# Fitting an antibody to a YCII-related protein

This site poses a mixed chemical problem: nonpolar side chains lie among charged groups and exposed backbone, so a binder must cover greasy surface without stranding polar atoms away from water. The target is a YCII-related domain-containing protein from Mycobacteriales, and the binder is an antibody Fv. All structures and outcomes here come from computation, not measurement.

Target sequence: MALFAVEYTYSDATASARDEHRPKHRAWLGDLVEQGTVRATGPWTDGSGALILVDVADEAAARELMAQDPFAQRDLVDAVRITGWNPVMGVFNS

Starting design: VH: QVQLVQSGAEVKKPGSSVKVSCKASGYTYDYRSMHWVRQAPGQGLEWMGIIRVFTRSTYYNQRFKGRVTITADESTSTAYMELSSLRSEDTAVYYCARDEPKTNALQYWGQGTLVTVSS VL: DIVMTQTPLSLSVTPGQPASISCRSSQSVVTTNGVTLLHWYLQKPGQSPQLLIYKVSNRLSGVPDRFSGSGSGTDFTLKISRVEAEDVGVYYCMQNSQEPYTFGQGTKLEIK

Modelled complex:
Amino acid sequence: MALFAVEYTYSDATASARDEHRPKHRAWLGDLVEQGTVRATGPWTDGSGALILVDVADEAAARELMAQDPFAQRDLVDAVRITGWNPVMGVFNS
Amino acid sequence: QVQLVQSGAEVKKPGSSVKVSCKASGYTYDYRSMHWVRQAPGQGLEWMGIIRVFTRSTYYNQRFKGRVTITADESTSTAYMELSSLRSEDTAVYYCARDEPKTNALQYWGQGTLVTVSS
Amino acid sequence: DIVMTQTPLSLSVTPGQPASISCRSSQSVVTTNGVTLLHWYLQKPGQSPQLLIYKVSNRLSGVPDRFSGSGSGTDFTLKISRVEAEDVGVYYCMQNSQEPYTFGQGTKLEIK
């Protein structure tokens, strides 16, 4: 079953607000990780964005799920790209 | 290259509505905010509002007092601005514009759509 | 709403001479993160606005280095070191630190 790679892009104008709201963002993601809906998540090492791998039915479901992110709800995510991804090898190919 | 292509000029009567479209192409992002800005003849630029396409949240400049509605159709990469209860003062060029994360500014602009409201 | 006030509203310049445009905001345009969201646009005759300078002083790629921006607090300046014929148009400052986003009234630059 395909996963979806959700890529966030951040700007420097929202950095402090992201720091303030990151605990709620991570709590929300943590619940989804426990449910198996989020398979992996983390920021890019340069802080310019994040990658979030989600196990949902289609792109529309990924969009609707990620629109509930506390970061998205507070307009702290500047752009989003969602790409279907087939985990052929490695830890996600179950 | 990023392009914003708007629908053609319109002539409207007072009291009617207009819906202007803006089709985006050339982006590396699937979900991105779109803004609308207007310019009356011989006048400056006036920001009308924004749609955050990912969440579908909107903010409208209170100057338009509920007459503006901004929507988006992600399947066609098209945003729309509808202005209702048109008045002669709404005669203007209407631009769509898109911000860019690096600049935090309205970096990309459509060609503009002239809306003429004639009495 | 943040009011953006430009001076002068009109400017007539001999080619090769400098030009300077002032923009004053009615309140701070700095985010809580310390980013100043003040930008400059040029609208050439018959064209859409184009971004020149973002975040006070950063030239957009492709903008000639004769354009420079400066300022802090509520007072900002766009300078053109040597005006050329292609610089004709209306210049706008703009803030997007808070909604609604607002533009200055515009400064019309002409060649004499």

Binder residues are labelled heavy or light and numbered sequentially along each chain.

## The CDR-H2 and CDR-L2 contacts

Problem. Heavy F54 nestles among target R63, M66, A67, A72 and V80. Would heavy F54→G be a step backward?

Solution. Yes, predicted binding worsens sharply, and no reliable pose emerges. Glycine probably leaves a nonpolar pocket empty.

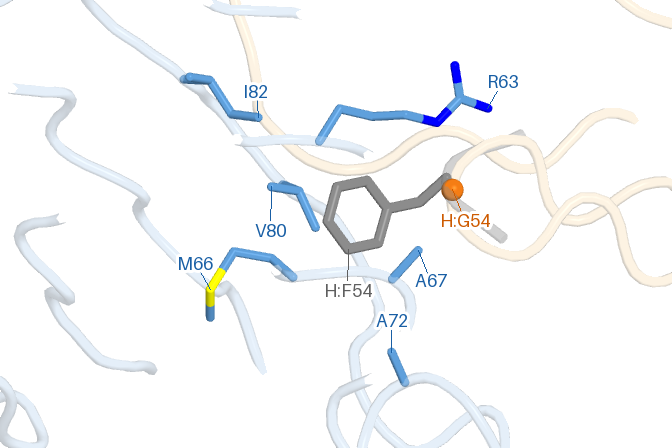
Heavy F54→G overlaid on the earlier pose near target M66, A72 and V80, with the old side chain gray, the new orange and target residues blue. Each close-up shows one of several predicted models, with close polar atoms joined by dashes; the text goes by what most predictions agree on, which may be fewer bonds.

Problem. Light K55 forms a salt bridge with target D12. Would ordering light K55→R give me a better binder?

Solution. No, a worse one is predicted. The pose is uncertain, leaving the cause unclear, but positive charge alone seems insufficient.

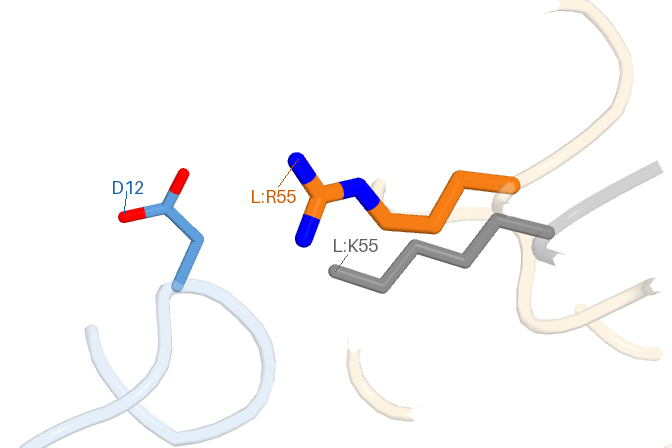
Light K55→R beside target D12.

## CDR-H1 and CDR-L1

Problem. Heavy S33 makes no lasting target contact. Could heavy S33→K give a tighter hold?

Solution. Yes, the modelled hold tightens, and the mutation is kept. Lysine forms a salt bridge with target D75, likely because it supplies both reach and complementary charge. Heavy D30 also pairs with target R81.

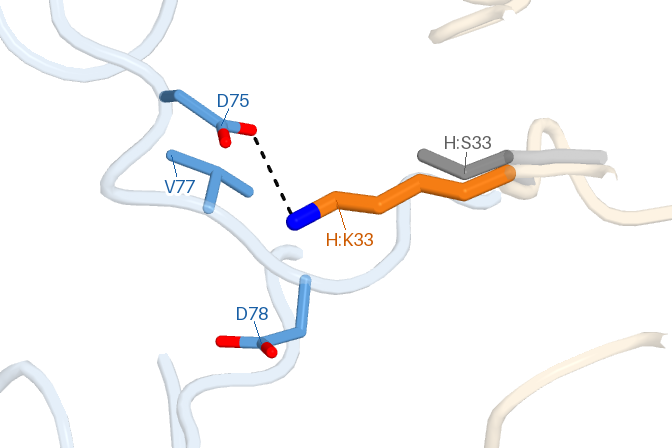
Heavy S33→K with target D75, V77 and D78.

Problem. Heavy R32 rests against target A79. Is binding preserved, improved or reduced following heavy R32→Y?

Solution. Greatly reduced, by prediction. Tyrosine finds no steady contact, while heavy D30 loses its bridge to target R81 and approaches the like-charged target E59. That shift may contribute in this background.

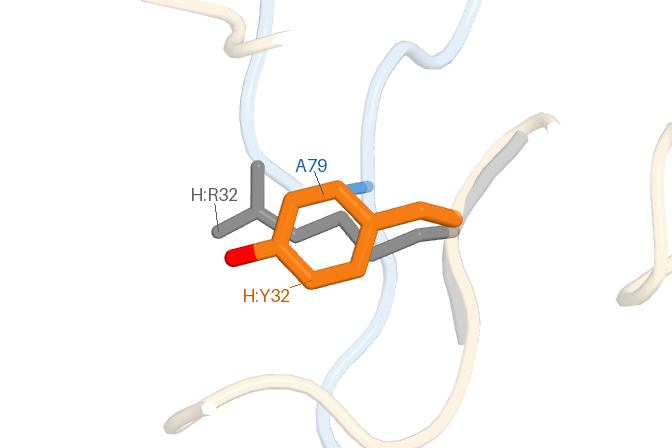
Heavy R32→Y beside target A79.

Problem. Light N33 hydrogen-bonds to the backbone of target D12 and touches target S16. Would light N33→G set the binder back?

Solution. No, the prediction is more like standing still, so asparagine stays. Glycine only grazes target S16, suggesting that the hydrogen bond adds little net benefit.

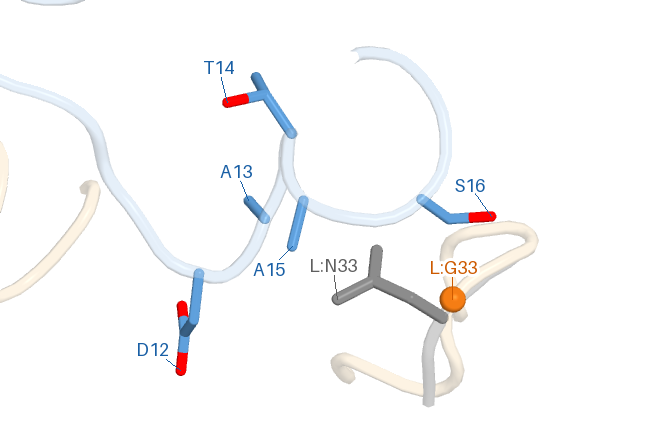
Light N33→G along target D12 to S16.

Problem. Light T32 just brushes target S16. Would ordering light T32→D get me a better binder?

Solution. Yes, a better one is predicted, and it becomes the best design so far. Aspartate also just brushes target S16, so contacts do not explain the gain.

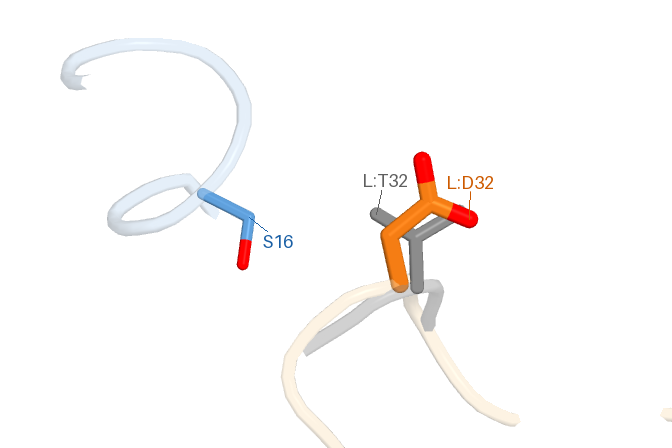
Light T32→D beside target S16.

Problem. Heavy Y31 hydrogen-bonds to target E59, lies against target R63, V80 and I82, and pairs backbones with V80. Could heavy Y31→F tighten the hold?

Solution. No, the computed hold is far looser. Packing and backbone pairing survive, but the bond to target E59 goes, pointing to the hydroxyl as the important part.

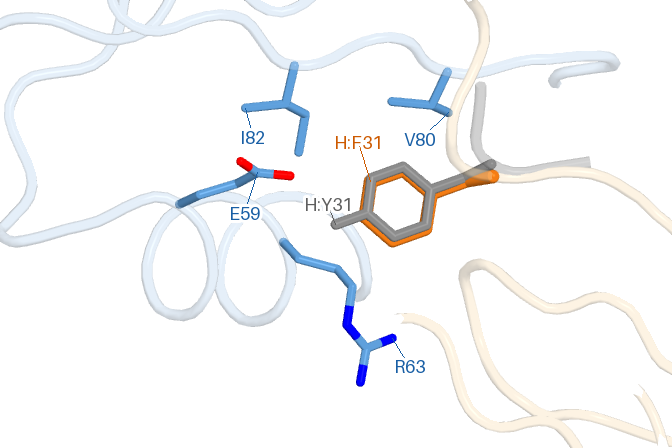
Heavy Y31→F among target E59, R63, V80 and I82.

## Across the heavy-chain loops

Problem. Heavy R52 presses against target D75 and forms a salt bridge with it. Is binding preserved, improved or reduced following heavy R52→P?

Solution. Reduced, in the model. Proline still touches target D75 but cannot pair with its charge. It may also distort the loop, since heavy F54 loses a backbone hydrogen bond with target R63 and heavy T55 leaves target A72.

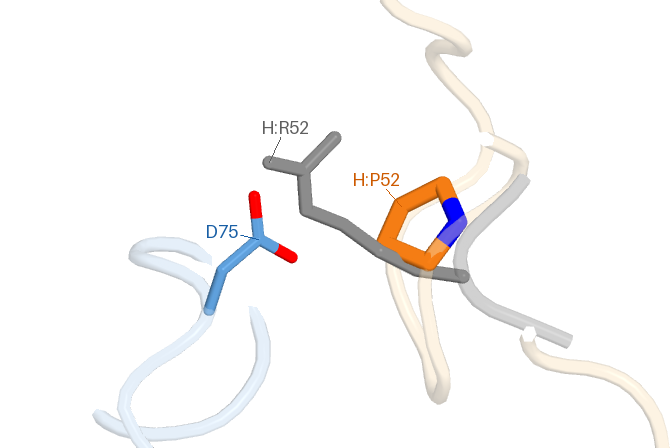
Heavy R52→P beside target D75.

Problem. Heavy P101 sits against target T9 and D78. Would heavy P101→Y be a step backward?

Solution. Yes, expected binding falls steeply. The mutant cannot be placed with confidence; perhaps tyrosine is too bulky here, or the loop needs proline's rigidity.

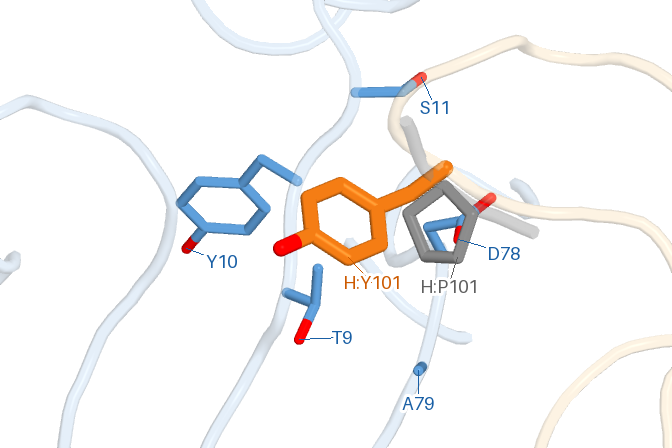
Heavy P101→Y near target T9, Y10 and D78.

Problem. Heavy Y31 links target E59 with the surface formed by target R63, V80 and I82. Would ordering heavy Y31→W improve on my current binder?

Solution. No, a much worse binder is predicted. Tryptophan retains only the packing and backbone bond with target V80. Its larger ring system probably cannot reproduce tyrosine's fit or its bond to target E59.

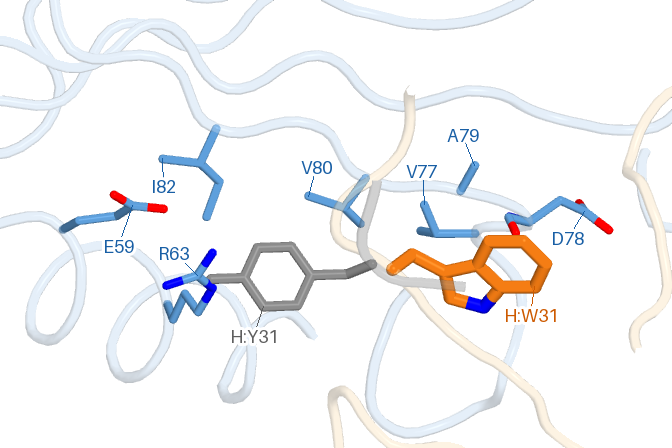
Heavy Y31→W among target E59, R63, V80 and I82.

## The light-chain rim and heavy-chain center

Problem. Light N33 meets target S16 and bonds to the backbone of target D12. Could light N33→T give a firmer grip?

Solution. No, the predicted grip loosens. Threonine keeps both contacts and adds target A15, so the contacts offer no clear cause. Since glycine is tolerated, branching close to the backbone may strain this loop.

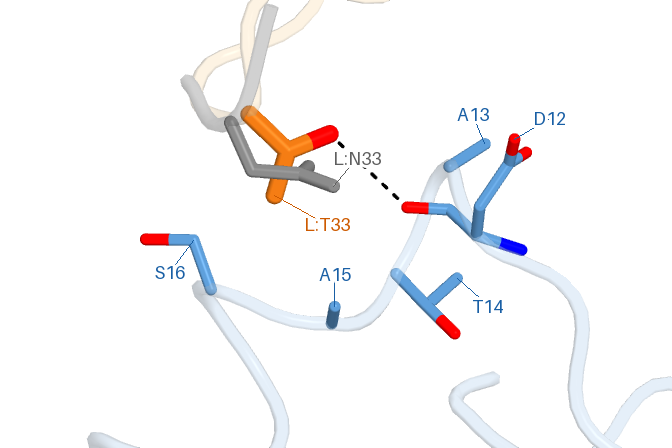
Light N33→T along target D12 to S16.

Problem. Heavy F54 fills the space between target R63, M66, A67, A72 and V80. Is binding preserved, improved or reduced following heavy F54→Y?

Solution. Predicted binding is greatly reduced. Tyrosine hydrogen-bonds to the backbone of target V77 but loses target M66 and A67. Satisfying the hydroxyl apparently draws the ring from its nonpolar seat.

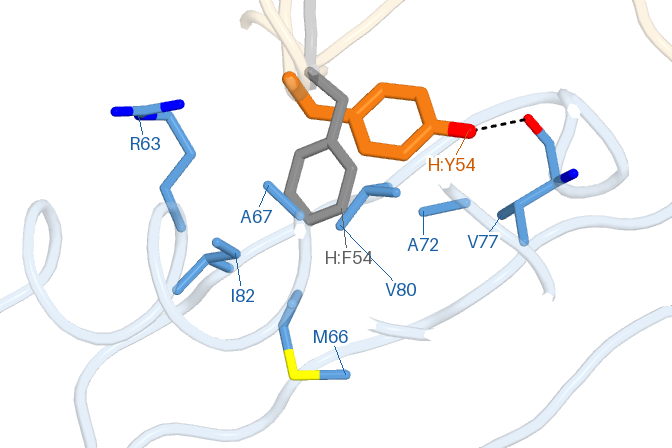
Heavy F54→Y among target M66, A67, V77 and V80.

Problem. Heavy R32 still leans on target A79, and the binder now carries light D32. Would heavy R32→Y be a step backward here?

Solution. No, a predicted step forward, and it is carried on. Tyrosine skims target D78, while heavy Y29 gains contact with target T9. These contacts do not explain the reversal from the earlier large loss, which could reflect the changed background or variability in the prediction.

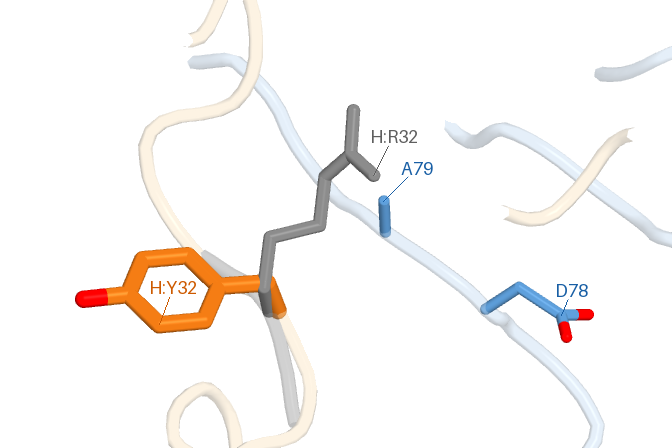
Heavy R32→Y near target D78 and A79.

Problem. Light D32 makes only glancing contact with target S16. Would ordering light D32→Y give me a better binder?

Solution. No, a far worse one is expected. With no dependable pose the cause is open, though a large ring may crowd a position where smaller residues fit.

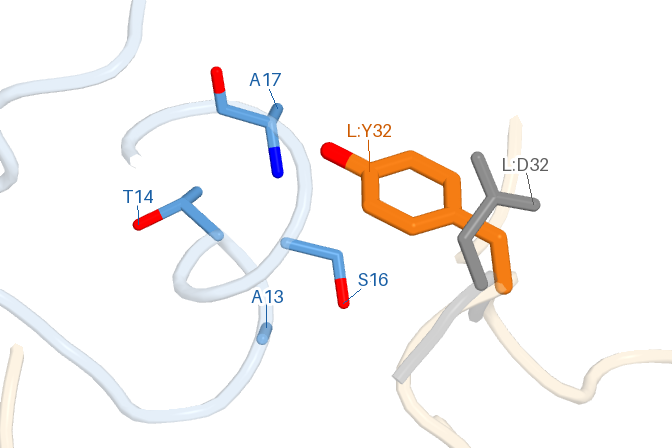
Light D32→Y near target A13, T14, S16 and A17.

## CDR-H3 and the aromatic contacts

Problem. Heavy P101 tucks against target T9 and D78. Could heavy P101→N strengthen the hold?

Solution. No, the modelled hold weakens. Asparagine keeps both contacts and adds a hydrogen bond to the backbone of target Y10. As with tyrosine, losing proline's constraint on the loop may be the cost.

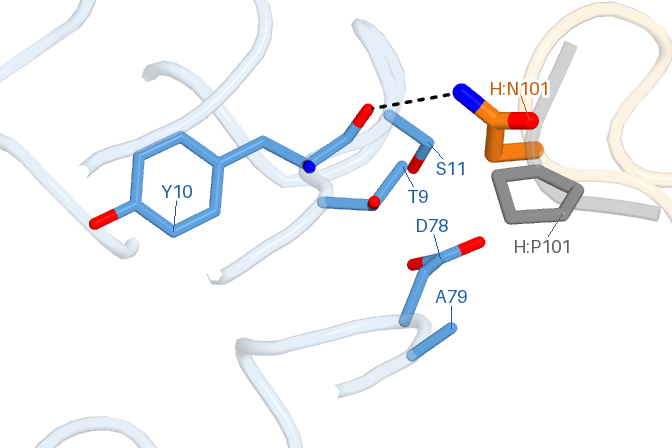
Heavy P101→N near target T9, Y10 and D78.

Problem. Heavy Y31 offers its hydroxyl to target E59 and its ring to target R63, V80 and I82. Is binding preserved, improved or reduced following heavy Y31→H?

Solution. Sharply reduced, as computed. Histidine stays on target V80 but turns toward target A79 and the V77 backbone, abandoning the other partners. Heavy V53 and F54 also lose backbone bonds with target R63. Histidine is probably too short to bridge the site as tyrosine does.

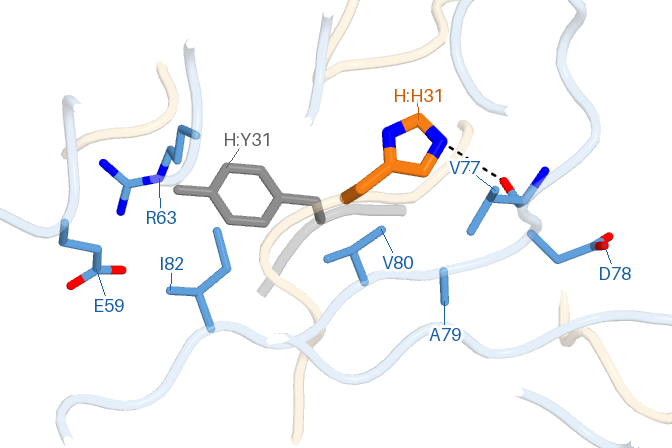
Heavy Y31→H among target E59, V77, A79 and V80.

Problem. With heavy Y32 in place, heavy F54 still contacts target R63, M66, A67, A72 and V80. Would heavy F54→Y be a setback now?

Solution. Yes, predicted binding again worsens greatly. Tyrosine bonds to target D75 and the V77 backbone while leaving target M66 and A67. Extra hydrogen bonds seem unable to repay the lost packing.

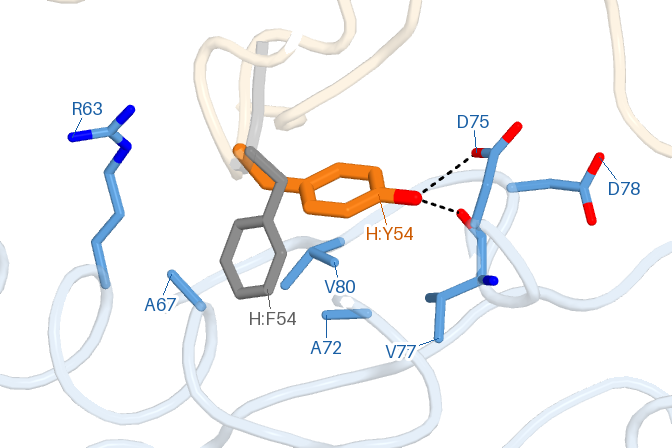
Heavy F54→Y among target A67, D75, V77 and V80.

Problem. Heavy D99 has no persistent target contact. Would ordering heavy D99→Q give me a better binder than the best design so far?

Solution. Yes, a better binder is predicted, and the mutation stays. Glutamine makes no steady contact either, but light E99 no longer sits close to target D75. Less repulsion near this acidic patch may outweigh the contacts that heavy V53 and R56 lose with target R63.

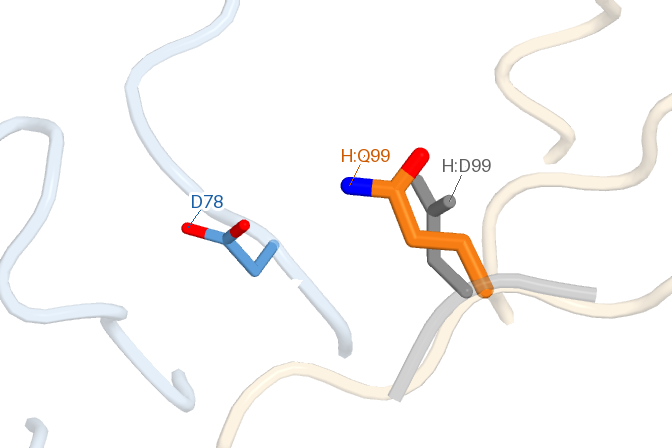
Heavy D99→Q near target D78.

## The whole interface

The best design overall carries heavy R32→Y, S33→K and D99→Q with light T32→D. It is predicted to bind far better than the start, with a confidently modelled interface.

Final design: VH: QVQLVQSGAEVKKPGSSVKVSCKASGYTYDYYKMHWVRQAPGQGLEWMGIIRVFTRSTYYNQRFKGRVTITADESTSTAYMELSSLRSEDTAVYYCARQEPKTNALQYWGQGTLVTVSS VL: DIVMTQTPLSLSVTPGQPASISCRSSQSVVTDNGVTLLHWYLQKPGQSPQLLIYKVSNRLSGVPDRFSGSGSGTDFTLKISRVEAEDVGVYYCMQNSQEPYTFGQGTKLEIK

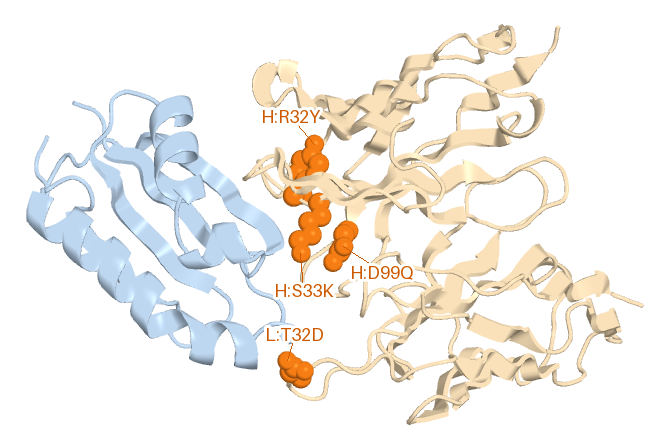
The final complex, with the target pale blue, the binder pale orange and side chains that differ from the start as orange spheres.

The predictions favor two distinct aromatic anchors. Heavy 31 wants tyrosine, with its ring against target V80 and I82 and its hydroxyl on target E59. Heavy 54 wants phenylalanine, seated against target M66, A67 and A72.

Around them, the predictions favor positive charge facing the target's aspartates: heavy K33 at target D75 and D78, heavy R52 at target D75, and lysine rather than arginine at light 55 for target D12. They also prefer neutral glutamine at heavy 99, proline at heavy 101, aspartate at light 32, and asparagine or glycine at light 33. Support for heavy Y32 is mixed.

The models argue against swapping either anchor for a similar ring, placing tyrosine at heavy 101 or light 32, and trading a snug nonpolar fit for an extra hydrogen bond.